# Side-chain changes in a minibinder against an HPt domain-containing protein

The target is an HPt domain-containing protein from Colwelliaceae.

Target sequence: MDFLDDTLIEQYLDVLGFDVFLQTVALYVEQSSIYLQQLDQAIEQQDYAMWQESCHILKSASGNTGLKQVFSKAGELEYSTQEFTKLAQGLAELKQLNKVSIERIQKRLA

Starting binder sequence: ELSDETRDELTELLKSVVRDLKNGNLESAADKAKEVIEILADESDDDDTDLYYFYRDLDENRGSDNFKSIIIRIVFFLRARVIQ

All structures and binding outcomes described here come from computation, not from experiment.

## Candidate 1: F76K/A80V

On binder helix 4, F76 packs against target L27, Y28 and A61, while A80 grazes target Y12 and N64. Predicted affinity is far lower, so the starting design remains the baseline, the design on which further changes are made. No reliable bound arrangement emerges. Burying a lysine charge among nonpolar groups is plausibly costly, although A80V may contribute.

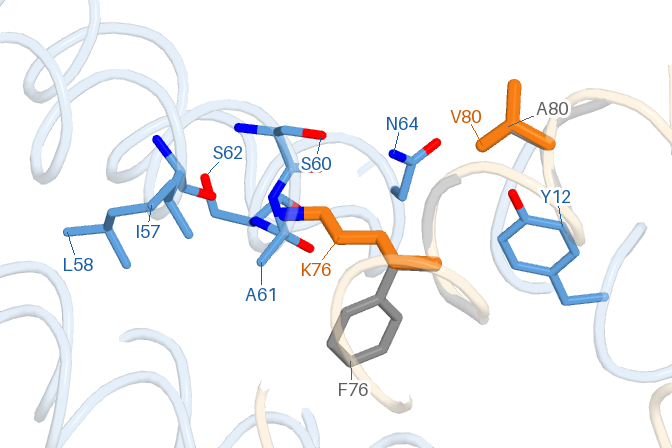
F76K/A80V overlaid on the baseline pose near target Y12, A61 and N64, with old side chains in gray, new ones in orange and target residues in blue. Each close-up shows one of several predicted models, with close polar atoms joined by dashes; the discussion ignores those that don't recur across predictions.

## Candidate 2: I72S

Binder I72, on helix 4, rests against target L27 and Q31. Serine is predicted to impair binding and is discarded. The binder's placement becomes uncertain, probably because a small polar side chain cannot cover target L27 as isoleucine does.

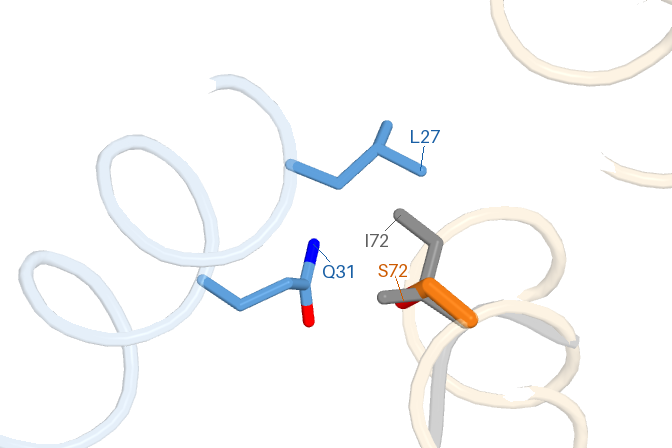
I72S overlaid on the baseline pose beside target L27 and Q31.

## Candidate 3: F76I

Isoleucine replaces the binder ring that meets target L27, Y28 and A61. The candidate comes out far behind in the prediction and has no dependable pose. Hydrophobicity alone appears insufficient here, and a side chain branching close to the backbone may fit poorly.

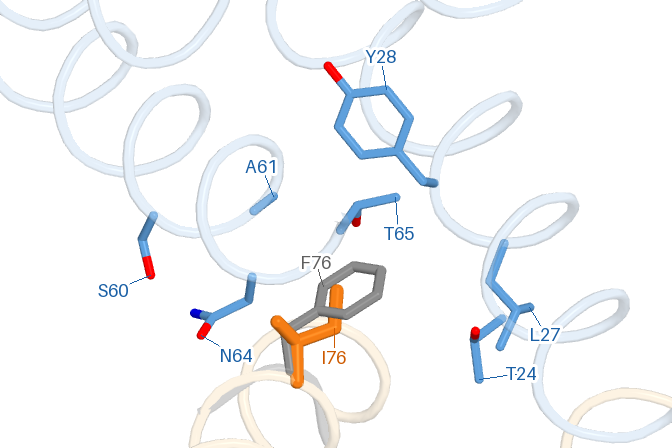
F76I overlaid on the baseline pose among target L27, Y28, A61 and N64.

## Candidate 4: F76P/R79Q

Binder F76 changes together with its helix 4 neighbor R79, which lies against target Y12 and L16 and hydrogen-bonds to T24 and the N64 backbone. Predicted affinity is about the same, and the baseline stays.

P76 makes a backbone hydrogen bond to target Y12, while Q79 contacts target Y12, L16 and T24 and keeps the T24 bond. Binder I83 gains target L8, but V18, K68 and S69 lose their respective contacts with target T24, E30 and Q31. Gains may offset losses, although the contacts do not explain why helix-disrupting proline is tolerated.

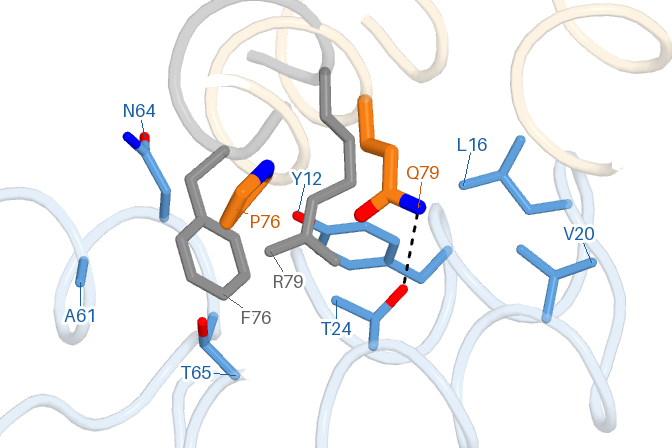
F76P/R79Q with target Y12, L16, T24, A61 and N64.

## Candidate 5: R19N/S69D

Binder R19, on helix 1, only brushes target V20 and Q23, and S69, on helix 4, hydrogen-bonds to target Q31. The pair is predicted to be harmful and is dropped. The pose is unresolved. Both changes make the binder more negative, which may be unfavorable near target E30.

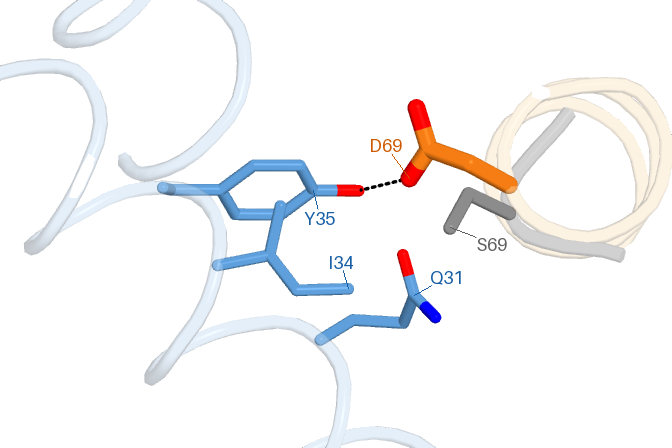
S69D with target Q31, I34 and Y35.

## Candidate 6: K15F/K68H

Two binder lysines change: K15 on helix 1 lies along target L16 and V20, and K68 on helix 4 forms a salt bridge with target E30. Predicted affinity falls sharply, and no trustworthy complex results. Histidine, being shorter and mostly neutral, probably cannot sustain the salt bridge, but either change could be responsible.

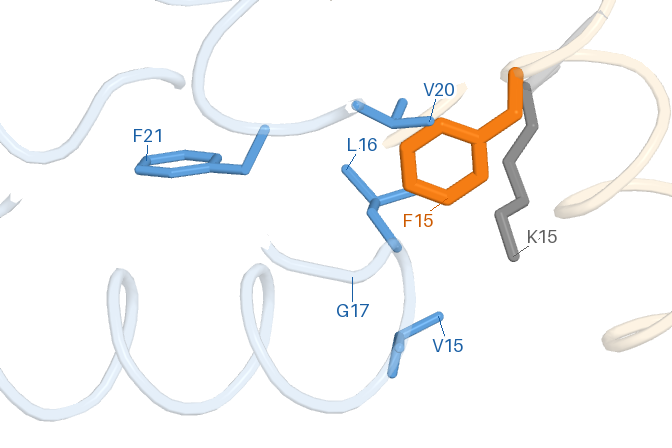
K15F overlaid on the baseline pose near target V15, L16 and V20.

## Candidate 7: I72N/I83L

Binder I72 contacts target L27 and Q31, while I83, at the end of helix 4, sits among target Q11, Y12, V15 and L16. This combination is predicted to impair binding severely and is not kept. Its docking is uncertain. A polar residue at 72 may again leave target L27 uncovered, and the effect of I83L cannot be separated.

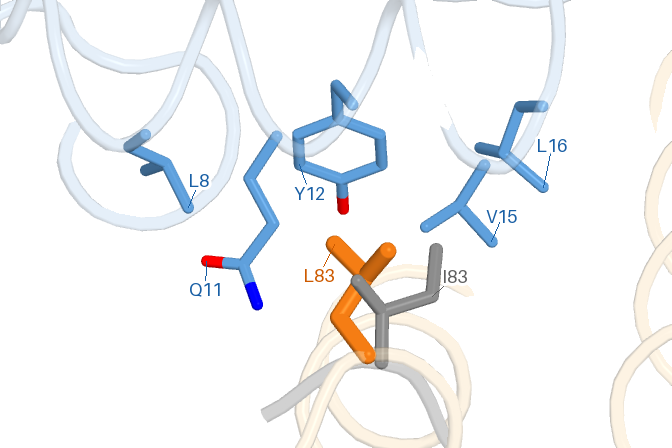
I83L with target L8, Q11, Y12, V15 and L16.

## Candidate 8: K22I

On helix 1, binder K22 makes only glancing contact with target Q23. With isoleucine, predicted affinity is far higher, and this candidate becomes the baseline.

I22 packs against target Q23 and L27, and binder K15 gains a hydrogen bond to the target L16 backbone. The likely benefit is a broader nonpolar patch: I22 joins binder L21 and I72 around target L27, replacing a flexible, charged side chain that favors water.

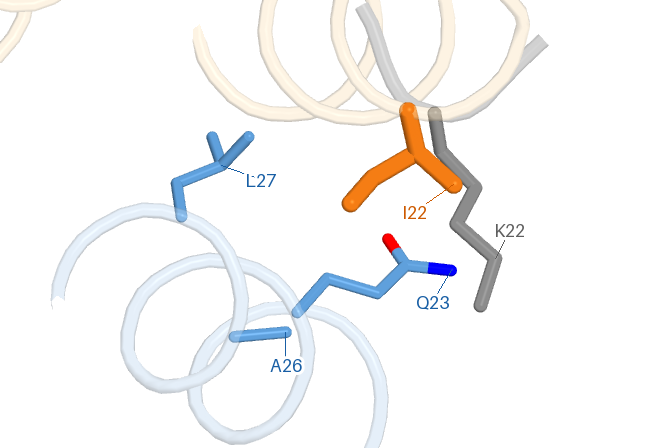
K22I with target Q23, A26 and L27.

## Candidate 9: K68N/F76S

In the new baseline, binder K68 still pairs with target E30, and F76 lies against target A61 and N64. The changes are predicted to be very harmful and are discarded. No clear binding mode remains. Loss of the charge pair, the large ring or both could account for this.

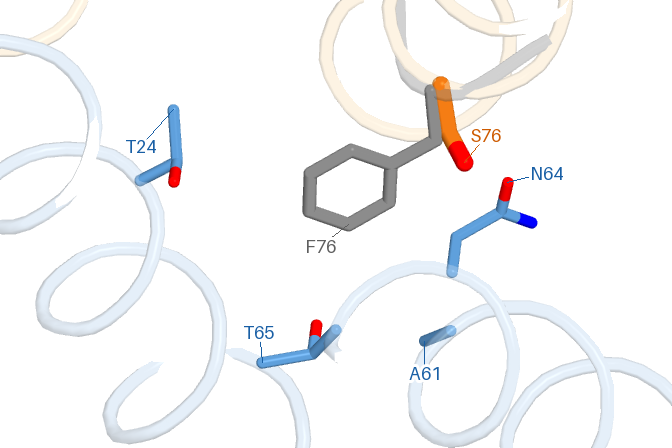
F76S overlaid on the baseline pose near target T24, A61 and N64.

## Candidate 10: S69H/F76V

These changes affect the hydrogen bond from binder S69 to target Q31 and the packing of F76 against target A61 and N64. The candidate falls far behind in the prediction, without a settled pose. Valine branches like the isoleucine in F76I and may share its poor fit, though histidine could also crowd position 69.

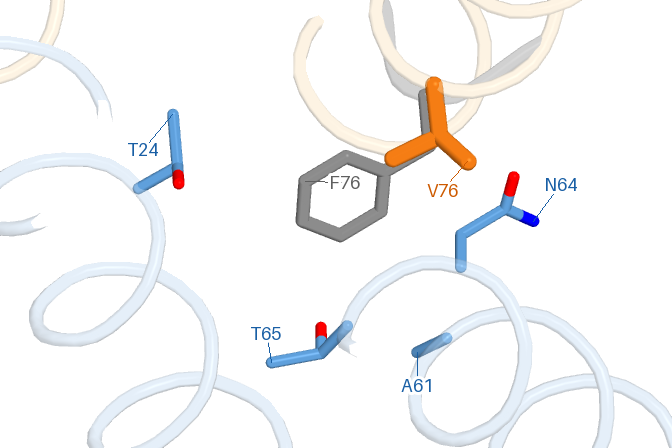
F76V overlaid on the baseline pose near target T24, A61 and N64.

## Candidate 11: R19L/I83F

Binder R19 skims target V20 and Q23, whereas I83 nestles against target Q11, Y12, V15 and L16. The modelled interface deteriorates greatly, and neither change is retained.

L19 scarcely reaches target Q23. F83 keeps target Y12, V15 and L16 but loses Q11, and binder I72 loses target L27. The larger ring may disturb how helix 4 sits, although R19L could play a part.

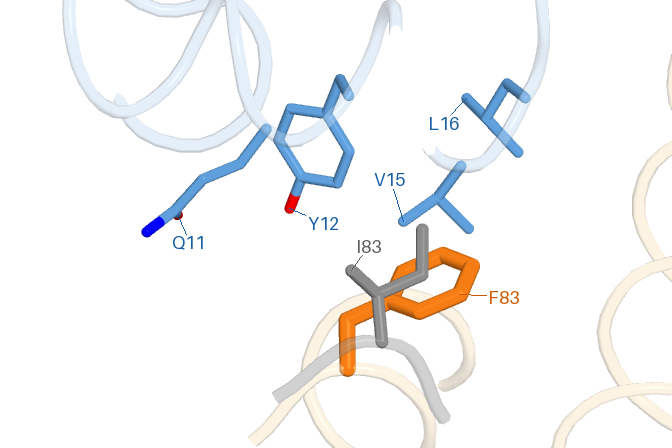
I83F with target Q11, Y12, V15 and L16.

## Candidate 12: K15Q

Binder K15 runs along target L16 and V20 and hydrogen-bonds to the L16 backbone. Glutamine gives much lower predicted affinity, and lysine stays. The binder cannot be placed reliably, suggesting that lysine's long aliphatic stem, its charge or both matter here.

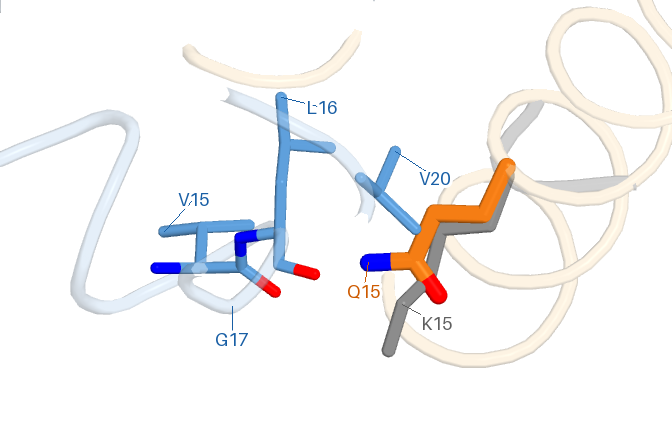
K15Q overlaid on the baseline pose beside target V15, L16 and V20.

## Candidate 13: F76Y/R79A

Binder F76 touches target A61 and N64, and R79 engages target Y12, L16, T24 and N64. The pair is predicted to be harmless but offers no clear gain, so it is not adopted.

Y76 preserves the ring's packing and hydrogen-bonds to the backbones of target T24 and Y28, while A79 hardly reaches target Y12. Binder T11 gains target V15, but the K15 hydrogen bond and I83 packing with target L16 disappear. Tyrosine's new bonds may compensate for the losses, or arginine may contribute less than its contacts suggest.

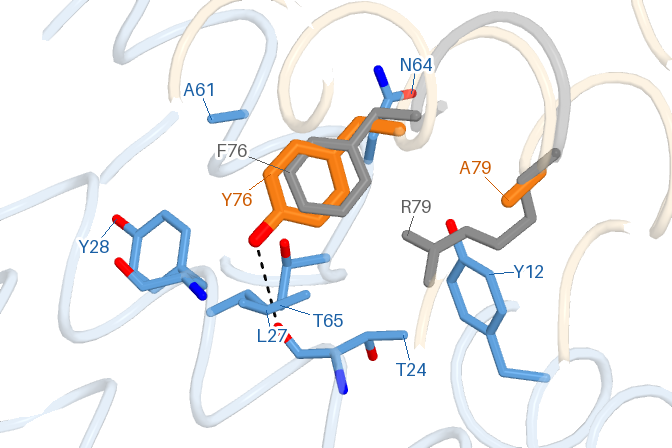
F76Y/R79A with target Y12, T24, Y28, A61 and N64.

## Candidate 14: S69N/R79L

Binder S69 hydrogen-bonds to target Q31, and R79 combines packing on target Y12 and L16 with bonds to T24 and the N64 backbone. The changes are predicted to improve binding, and both join K22I in the baseline.

N69 keeps the bond to target Q31, and L79 rests on target L16 without arginine's hydrogen bonds. Binder T11 gains target V15, F76 takes over from V18 against target T24, and K15 loses its hydrogen bond. Leucine may suit this largely nonpolar patch by avoiding a partly buried charge, but its share of the gain is not isolated.

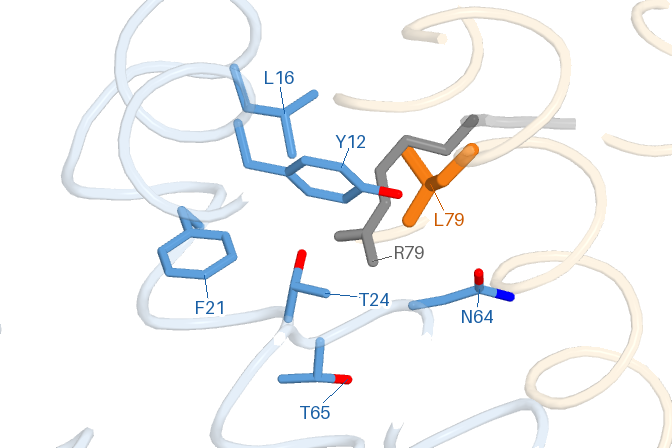
R79L with target Y12, L16, T24 and N64.

## Candidate 15: K15T

Binder K15 now contacts target L16 and V20 through packing alone. Threonine comes out behind in the prediction and is not kept. T15 reaches only target V20, and binder I83 loses a backbone hydrogen bond to target Q11. Threonine is probably too short to span the surface that lysine covers.

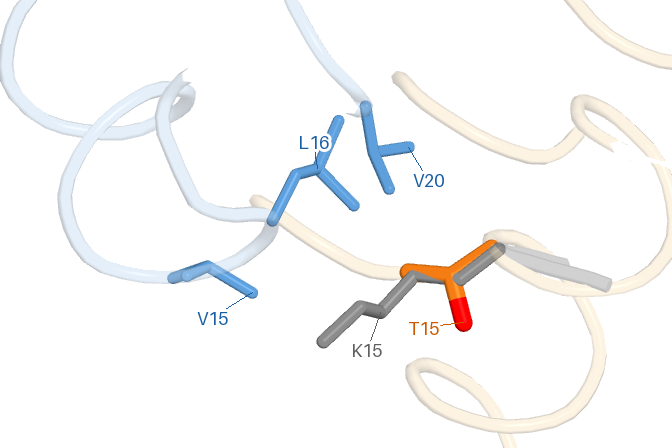
K15T with target V15, L16 and V20.

## Candidate 16: K15F

Phenylalanine, this time as a lone change, replaces the binder lysine lying across target L16 and V20. Predicted affinity is far lower.

The pose shifts and F15 finds no persistent partner. Binder I22 loses target Q23, and I83 loses its backbone bond to target Q11. Taken with K15Q and K15T, this suggests that the site favors a long, flexible and perhaps positively charged side chain.

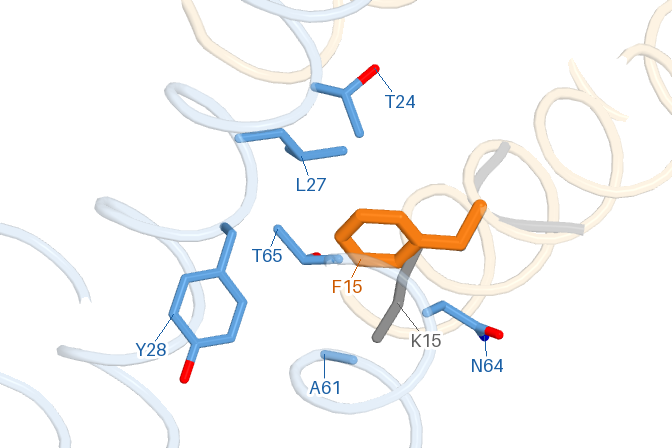
K15F with the baseline binder overlaid on the candidate's pose, showing target T24, L27, Y28 and N64.

## Candidate 17: F76M/L79V

Binder F76 packs against target T24, Y28 and A61 and makes a backbone hydrogen bond to N64, while L79 touches target L16. The modelled interface deteriorates markedly, leaving the baseline unchanged.

M76 retains only target Y28 and A61, and V79 contacts target Y12 and L16. Binder I83 loses both its bond to target Q11 and its packing on L16. Methionine may fill the ring's space poorly, or valine may alter the seating of the helix end.

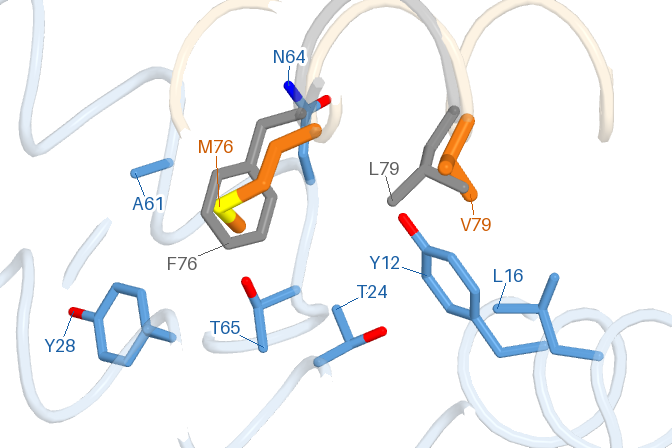
F76M/L79V with target Y12, L16, T24, Y28 and A61.

## Candidate 18: V75L/A80G

On helix 4, binder V75 has no consistent target contact, and A80 lightly touches target Y12 and N64. This candidate comes out ahead in the prediction, and both changes are kept.

L75 just reaches target L27, and G80 remains marginal to the interface. The clearer difference is at binder Q84, in the terminal loop, which now packs against target L8 and hydrogen-bonds to N64. Removing the methyl group at 80 may let the terminus approach, while leucine may stabilize the helix, but neither change is tested alone.

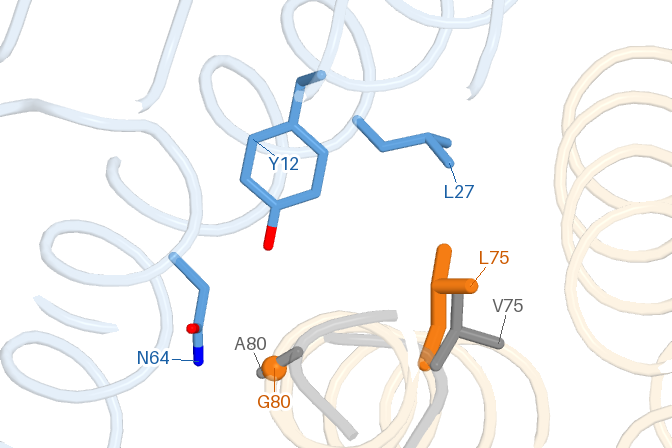
V75L/A80G with target Y12, L27 and N64.

## Final design: K22I/S69N/V75L/R79L/A80G

Candidate 18 is the best design overall, with a confidently modelled interface and far higher predicted affinity than the starting binder.

Final binder sequence: ELSDETRDELTELLKSVVRDLINGNLESAADKAKEVIEILADESDDDDTDLYYFYRDLDENRGSDNFKNIIIRILFFLLGRVIQ

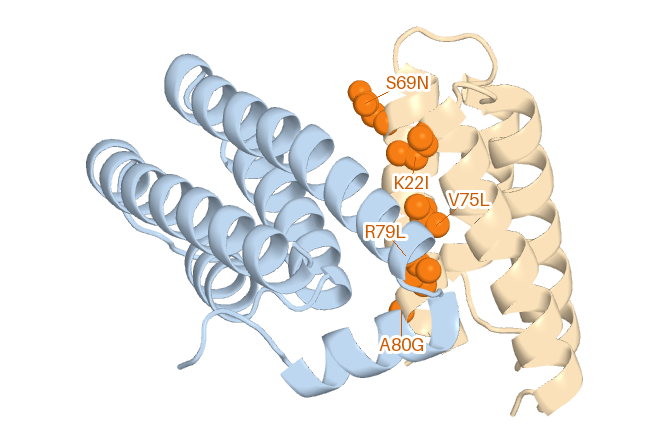
The final complex, with the target in pale blue, the binder in pale orange and side chains that differ from the start as orange spheres.

The predictions favor nonpolar coverage of target L27 by binder L21, I22 and I72, with K22I the only gain traced to a single change. They also favor aliphatic L79 and I83 against target Y12 and L16. Between these patches, binder position 76 is best supported as phenylalanine, facing target T24, Y28 and A61. Tyrosine and proline are tolerated there, each alongside a change at 79. Binder position 15 favors lysine over every replacement tried.

Around this core, the favored model pairs binder K68 and R73 with target E30 and E53, and has hydrogen bonds from binder N69 and Q84 to target Q31 and N64. The evidence for N69 with L79, and for L75 with G80, applies only to the pairs.

The predictions argue against serine at binder position 72, isoleucine at 76, and glutamine, threonine or phenylalanine at 15. Less directly, paired changes caution against lysine, serine, valine or methionine at 76, asparagine at 72, aspartate at 69, phenylalanine at 83 and removing the charge at 68.